User: A tryptophan sits at the end of a strand, with helices nearby, in the site of interest on a DUF559 domain-containing protein from Gammaproteobacteria. What does this surface want from a nanobody?

Target: MENSKQLRKQMTPEEFRLWYLLRGRRFFGYKFRRQMPIGPYVADFACFKAKLIIELDGGQHQSKEKYDSRRTEFLHTNGWEVVRFWNNEFTSQEEEVLTVILQKLQSLMPSP

Starting nanobody: EVQLVESGGGVVQPGRSLRLSCAASGFTFSNYAMHWVRQAPGKGLEWIGNIGSRGVAVYNPSLKSLVTISRDDSTNTLYLQMNSLRAEDTAIYYCARNSDPYVYQGLHTSGLAYWGKGTLVTVSS

Predicted structure:
């Protein structure tokens, strides 16, 4: 009960749009998961193979938890890269945001 | 207090290379993503790229072949290497820091909270 209601309540229009673009390996074949548990924390969108986390931020109380230095240190120590975009940044500059995400994915995957 | 001081600008001939530096103080440099941004005369701000706490750089696609961003956490210094400079690369070059540790704030220059004063690069024969 709590998980499904929280996912619906937590998914902003920007998050819905980003998930639509990422799900089902739509984004250059990379597999993303939404609301992914990583240790004691939850990542908005994560690609495990690249160890990349993407977060959209509306400047609300969720930002306070995401700004917790213990959370960011844990993720960093465990090899994760976190990229955060403002909601309005994503809506107004979608193509550029997606280009940065792709660059991060390509640089974080093991090189051939 | 966060301070960012760019240096290494000046007049350089077309086709040459130039390395800019950004000396950082007032925070744990190794914990933050760092950015380079430029502003050509009469133009808006143009994001060049960033480099994260793990040393992974990401570039504006239009500038990727021109620049290399690196960092030296032991000296708290951010670098921008520019190669094969052209007159269109004439600009004030700024370094900037993300607001949060270990997290990249997007590509977006309006969300970068801490900026240096900039260093002028003039590419002229």

Model: Every structure and binding effect here is computed, not measured. Each round of swaps is compared with the baseline, the best design so far.

User: The starting nanobody has no reliable pose to read contacts from. With Arg54 to Ser and Val58 to Leu in CDR2, plus Tyr102 to Arg in CDR3, is binding tightened or loosened?

Model: Loosened, by the look of the prediction. The pose stays uncertain, so contacts cannot explain it. The start remains the baseline.

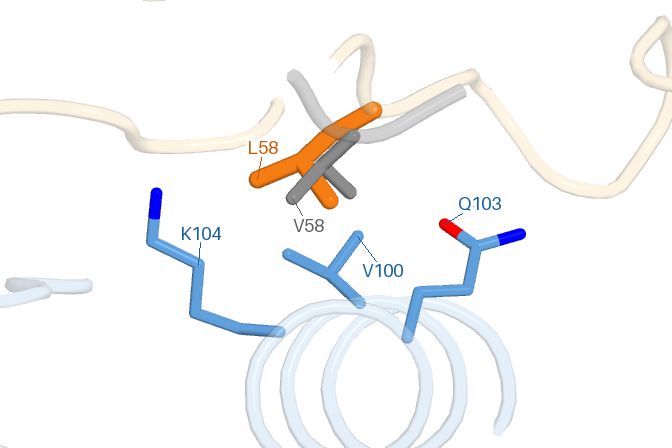
Val58 to Leu, with the old side chain gray, the new one orange, and target Val100, Gln103 and Lys104 blue. Here and below, any dashes link polar atoms that lie close in one sampled model; the text follows the consensus of the predictions, so the two can differ.

User: Does a variant with Val58 to Ser, plus Gln105 to Tyr and Ser110 to Lys in CDR3, hold on as well as the start?

Model: Yes, and far better in the prediction, making it the baseline. A defined pose appears. Tyr105 hydrogen-bonds to target Asp57 and lies against Arg84, Phe85 and Trp86, a patch suited to an aromatic ring. Ser58 hydrogen-bonds to target Lys104, while Lys110 finds no lasting contact. The three swaps share the credit.

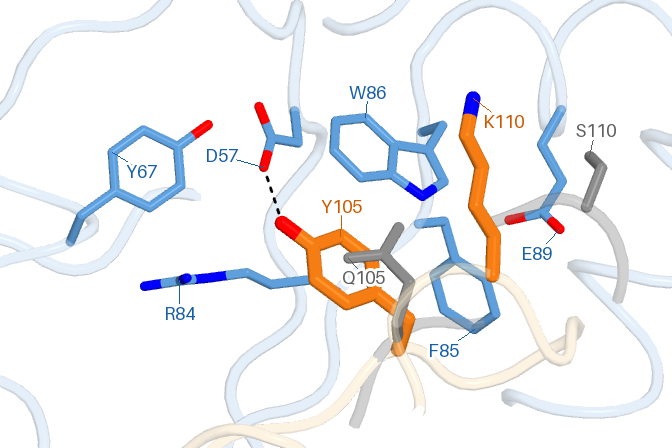
Gln105 to Tyr and Ser110 to Lys, with target Asp57, Arg84, Phe85 and Trp86.

User: Asn50 in CDR2 hydrogen-bonds to target Lys104. Is Asn50 to Pro expected to keep, gain or lose binding?

Model: Likely to gain, and the swap is carried forward. Pro50 only grazes that lysine. In the framework, Pro61 replaces Trp47 against target Val100, and Lys64 leaves target Gln103. The contacts don't explain the gain, though proline may steady the start of the loop.

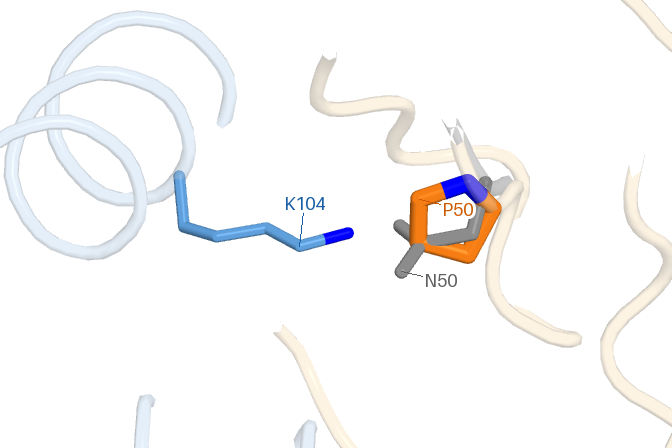
Asn50 to Pro, with target Lys104.

User: Val56 in CDR2 touches target Lys104 and Leu108, Ser58 touches Gln103 and Lys104, and Tyr105 covers the Trp86 patch. Are Val56 to Ser, Ser58 to Met and Tyr105 to Asn harmful or helpful?

Model: Very harmful, as modelled. Ser56 hydrogen-bonds to target Lys104 and Ser107, and Met58 reaches target Val83 and Val100, but Asn105 merely brushes target Arg84. Losing the ring plausibly outweighs the new contacts, although no swap is isolated.

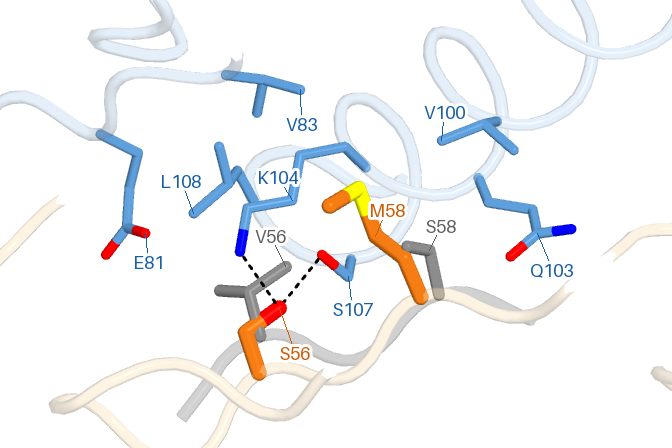
Ser58 to Met and Val56 to Ser, with target Val83, Val100, Lys104 and Ser107.

User: Ser58 hydrogen-bonds to target Lys104. Tyr104 in CDR3 bonds to both target Glu81 and Lys104 and rests on Val83. Do Ser58 to Asn and Tyr104 to Asp tighten or loosen binding?

Model: They are predicted to loosen it greatly. Asp104 forms a salt bridge with the lysine but brings its negative charge close to the glutamate, and Asn58 lacks serine's hydrogen bond. Either could contribute.

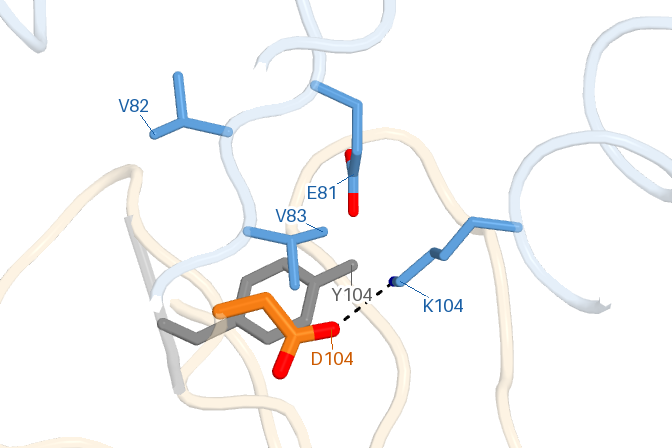
Tyr104 to Asp, with target Glu81, Val83 and Lys104.

User: Tyr102 leans on target Thr72, Glu73 and His76, and Tyr105 on the Trp86 patch. With Tyr102 to Leu and Tyr105 to Arg, does the nanobody hold on as well?

Model: No, its computed hold is far weaker, with no dependable pose. Two rings are gone, and arginine might be repelled by target Arg84, but that is inference from the baseline.

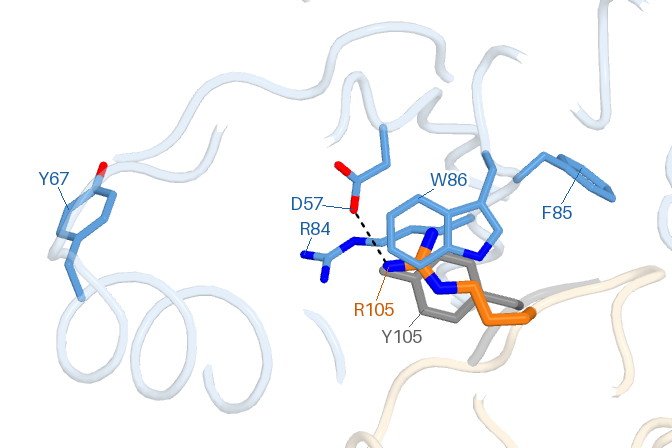
Tyr105 to Arg, with target Asp57, Arg84 and Trp86.

User: Val56 sits against target Lys104 and Leu108, and its backbone bonds to that lysine. Should Val56 to Glu keep, gain or lose binding?

Model: It is likely to lose a great deal, and the nanobody can no longer be placed with confidence. A carboxylate probably suits this greasy contact poorly, even with a lysine nearby.

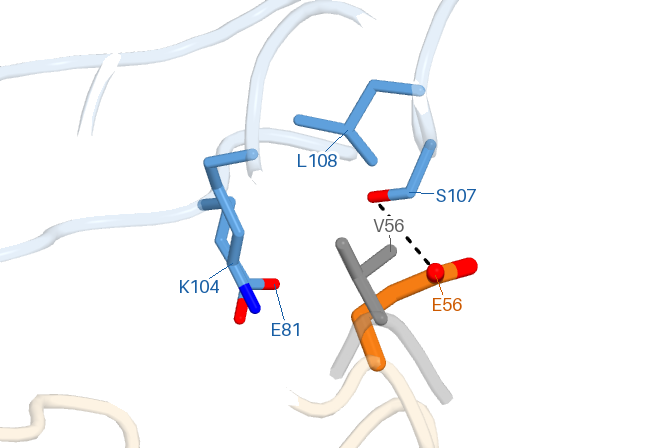
Val56 to Glu, with target Glu81, Lys104 and Leu108.

User: Ala57 in CDR2 skims target Lys104, while Tyr104 spans target Glu81 and Lys104. Do Ala57 to Glu and Tyr104 to Trp harm or help the complex?

Model: They harm it badly in the prediction, leaving the pose unresolved. Tryptophan is bulkier and lacks tyrosine's hydroxyl, but the added charge could also be responsible.

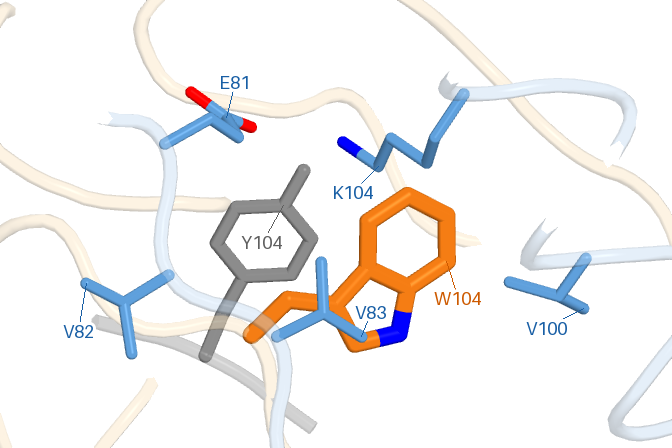
Tyr104 to Trp, with target Glu81, Val83 and Lys104.

User: With Val56 to Ile, at the contact with target Lys104 and Leu108, is binding tightened or loosened?

Model: Seemingly neither, as computed, so the baseline keeps valine. Ile56 retains the backbone bond and touches target Ser107 and Leu108. A similar branched, nonpolar side chain apparently does the same job.

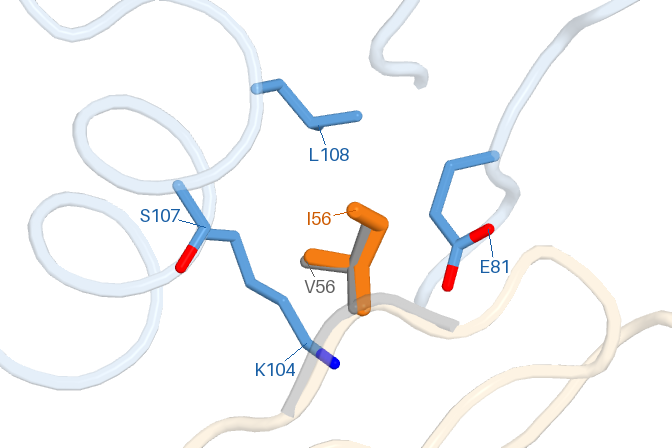
Val56 to Ile, with target Lys104, Ser107 and Leu108.

User: Pro50 hardly reaches target Lys104. Does the Pro50 to Glu variant hold on as well as before?

Model: No, it is predicted to hold far less well. Glu50 forms a salt bridge with that lysine, but binder Tyr104 loses its hydrogen bond to it. The new pairing may compete with a more useful one, and any shaping by proline is lost.

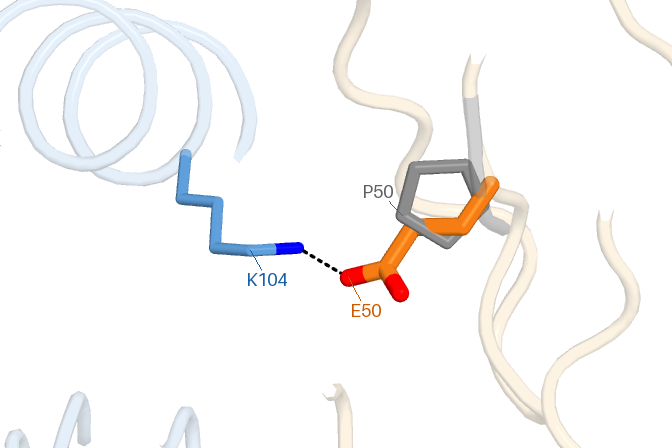
Pro50 to Glu, with target Lys104.

User: Tyr104 and Tyr105 line the target strand around Arg84, and Leu107 in CDR3 meets target Phe85, Glu89, Gln93 and Glu96. What is expected of Tyr104 to Asp, Tyr105 to Asp and Leu107 to Arg?

Model: A large loss of binding is likely. The new residues form salt bridges with target Lys104, Arg84 and Glu96, respectively. Charges must shed water to pair, and these probably cannot repay the lost aromatic and nonpolar packing.

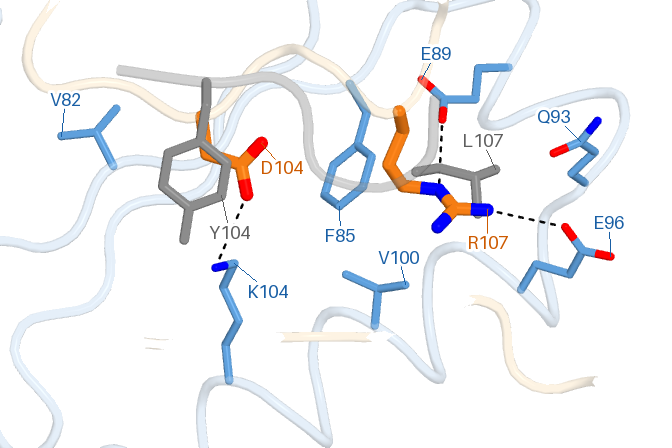
Tyr104 to Asp and Leu107 to Arg, with target Phe85, Glu96 and Lys104.

User: Pro50 grazes target Lys104, while Arg54 bonds to the backbone of target Gly79 and touches Glu81. Are Pro50 to Leu and Arg54 to His harmful or helpful?

Model: Very harmful, the prediction says. Leu50 adds no real contact, and binder Pro61 leaves target Val100. His54 touches target His76 and bonds to Glu81 but misses Gly79. Proline's rigidity or arginine's reach may matter, and this round cannot separate them.

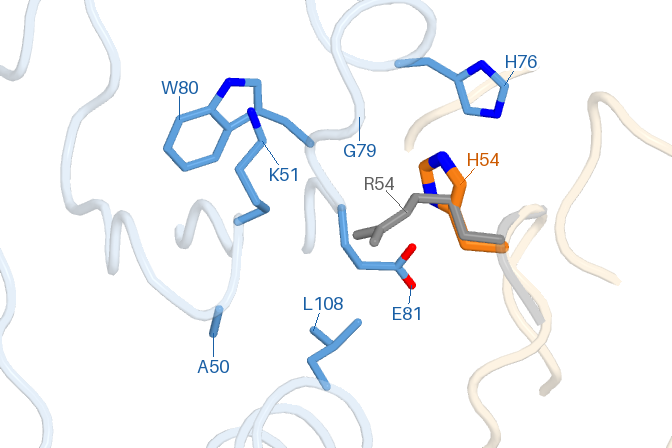
Arg54 to His, with target His76, Gly79 and Glu81.

User: Ser58 bonds to target Lys104, Tyr105 to target Asp57, and Gly106 in CDR3 pairs backbones with target Arg84. Do Ser58 to Thr, Tyr105 to Lys and Gly106 to Ala tighten or loosen binding?

Model: Modelled binding loosens sharply, and no trustworthy pose remains. Trading a ring for a positive charge beside target Arg84 is one possible cause among the three swaps.

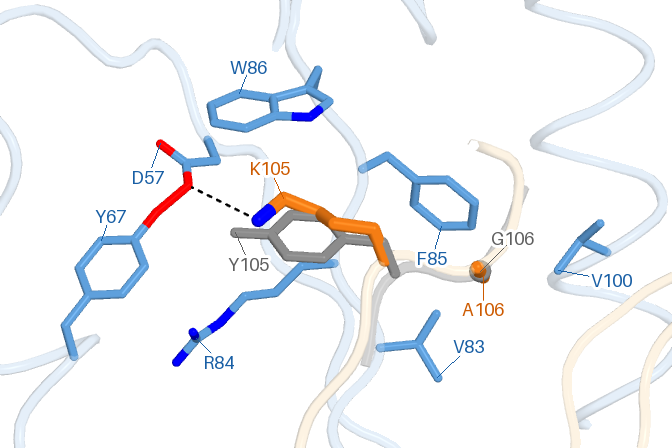
Tyr105 to Lys and Gly106 to Ala, with target Asp57, Val83, Arg84 and Trp86.

User: Ser58 touches target Gln103 as well as bonding to Lys104. With Ser58 to Leu alone, does the nanobody hold on as well?

Model: No, its predicted hold is much weaker. Leu58 touches both residues but cannot make the hydrogen bond, and binder Val56 loses its backbone bond to target Lys104 and its contact with Leu108. A small hydroxyl side chain seems to let CDR2 seat properly.

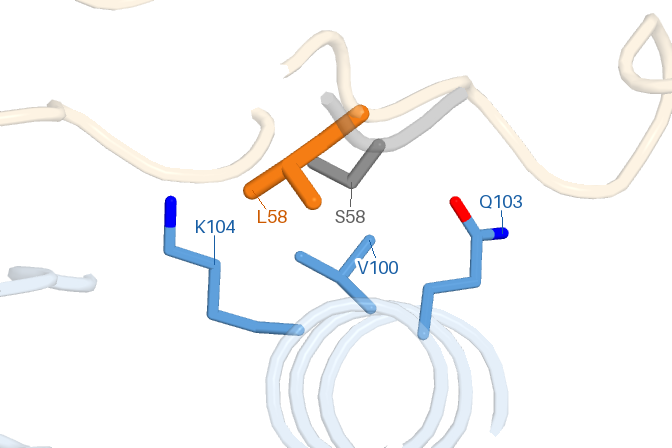
Ser58 to Leu, with target Val100, Gln103 and Lys104.

User: Val103 in CDR3 nestles against target Thr72, Val82 and Arg84, and Tyr104 bridges target Glu81 and Lys104. Should Val103 to Tyr and Tyr104 to Gln keep, gain or lose binding?

Model: They are likely to lose much of it. Tyr103 meets the same residues and Gln104 keeps the hydrogen bonds, so contacts explain this only partly. Reduced packing at binder position 104 may count, as may Ser58 losing its bond to target Lys104.

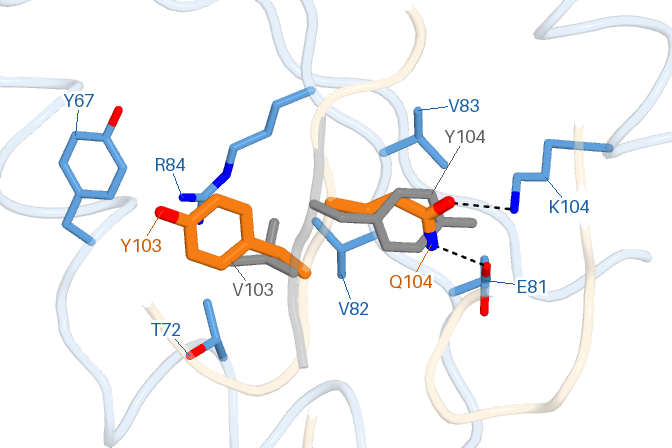
Tyr104 to Gln and Val103 to Tyr, with target Thr72, Glu81, Arg84 and Lys104.

User: Gly106 has just its backbone bond to target Arg84, and His108 in CDR3 hydrogen-bonds to target Glu89. Are Gly106 to Leu and His108 to Gly harmful or helpful?

Model: Helpful, as computed, and both join the baseline. Leu106 keeps the backbone bond and settles against target Val83, Phe85, Val100 and Lys104, while Gly108 scarcely reaches target Glu89. Covering that largely nonpolar surface probably outweighs the lost hydrogen bond, though neither swap is tested alone.

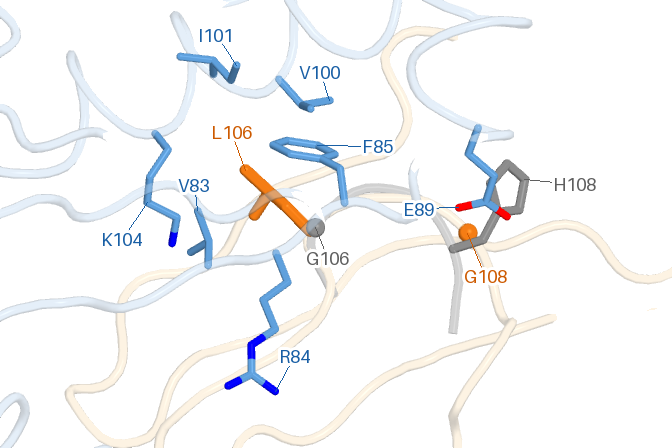
Gly106 to Leu and His108 to Gly, with target Val83, Phe85, Glu89 and Val100.

User: Ser58 still bonds to target Lys104, Pro101 in CDR3 brushes target Thr72, and Tyr105 covers the Trp86 patch. With Ser58 to Gln, Pro101 to Thr and Tyr105 to Trp, is binding tightened or loosened?

Model: Greatly loosened, by the look of the prediction, with no clear pose. Larger side chains at binder positions 58 and 105 may fit poorly, but the cause is unresolved.

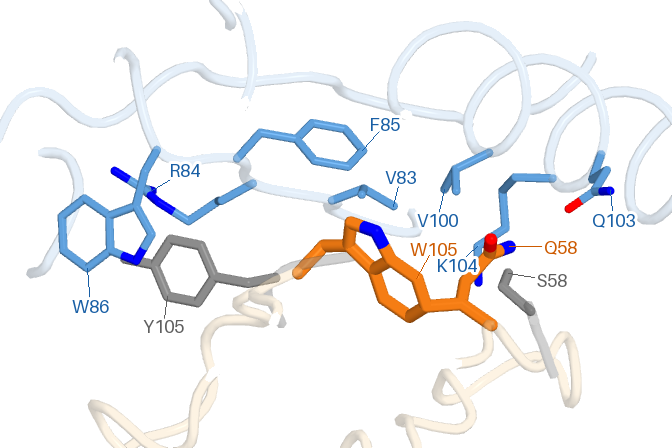
Tyr105 to Trp and Ser58 to Gln, with target Arg84, Trp86, Gln103 and Lys104.

User: Which design comes out best, and what does it teach?

Model: The best carries Asn50 to Pro, Val58 to Ser, Gln105 to Tyr, Gly106 to Leu, His108 to Gly and Ser110 to Lys. It is predicted to bind far better than the start, with a confidently modelled interface.

Its sequence: EVQLVESGGGVVQPGRSLRLSCAASGFTFSNYAMHWVRQAPGKGLEWIGPIGSRGVASYNPSLKSLVTISRDDSTNTLYLQMNSLRAEDTAIYYCARNSDPYVYYLLGTKGLAYWGKGTLVTVSS

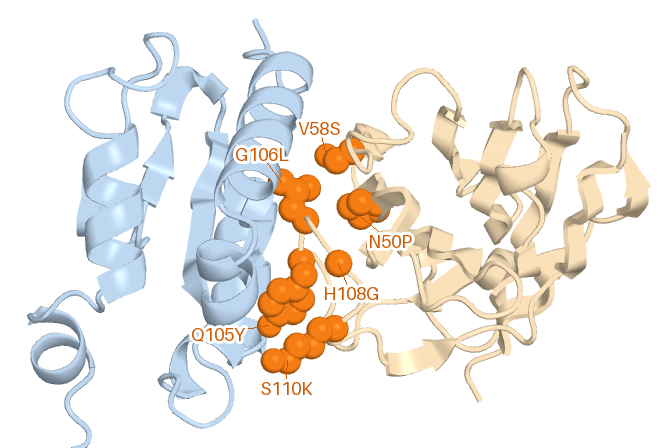
The whole final complex, with the target pale blue, the binder pale orange and side chains that differ from the start as orange spheres.

The predictions favor a CDR3 that pairs its backbone with the target strand at Val82 and Arg84 and covers the surface alongside. That means tyrosine at binder position 104 between target Glu81 and Lys104, tyrosine at 105 by target Asp57 and Trp86, and leucines at 106 and 107 over target Phe85 and Val100. Much of this evidence comes from combined swaps.

In CDR2, single swaps favor proline at 50, serine at 58, and valine or isoleucine at 56, all near target Lys104. The predictions disfavor glutamate at 50 or 56, bulk at 58, and charged replacements for Tyr104 and Tyr105, even where a new salt bridge forms.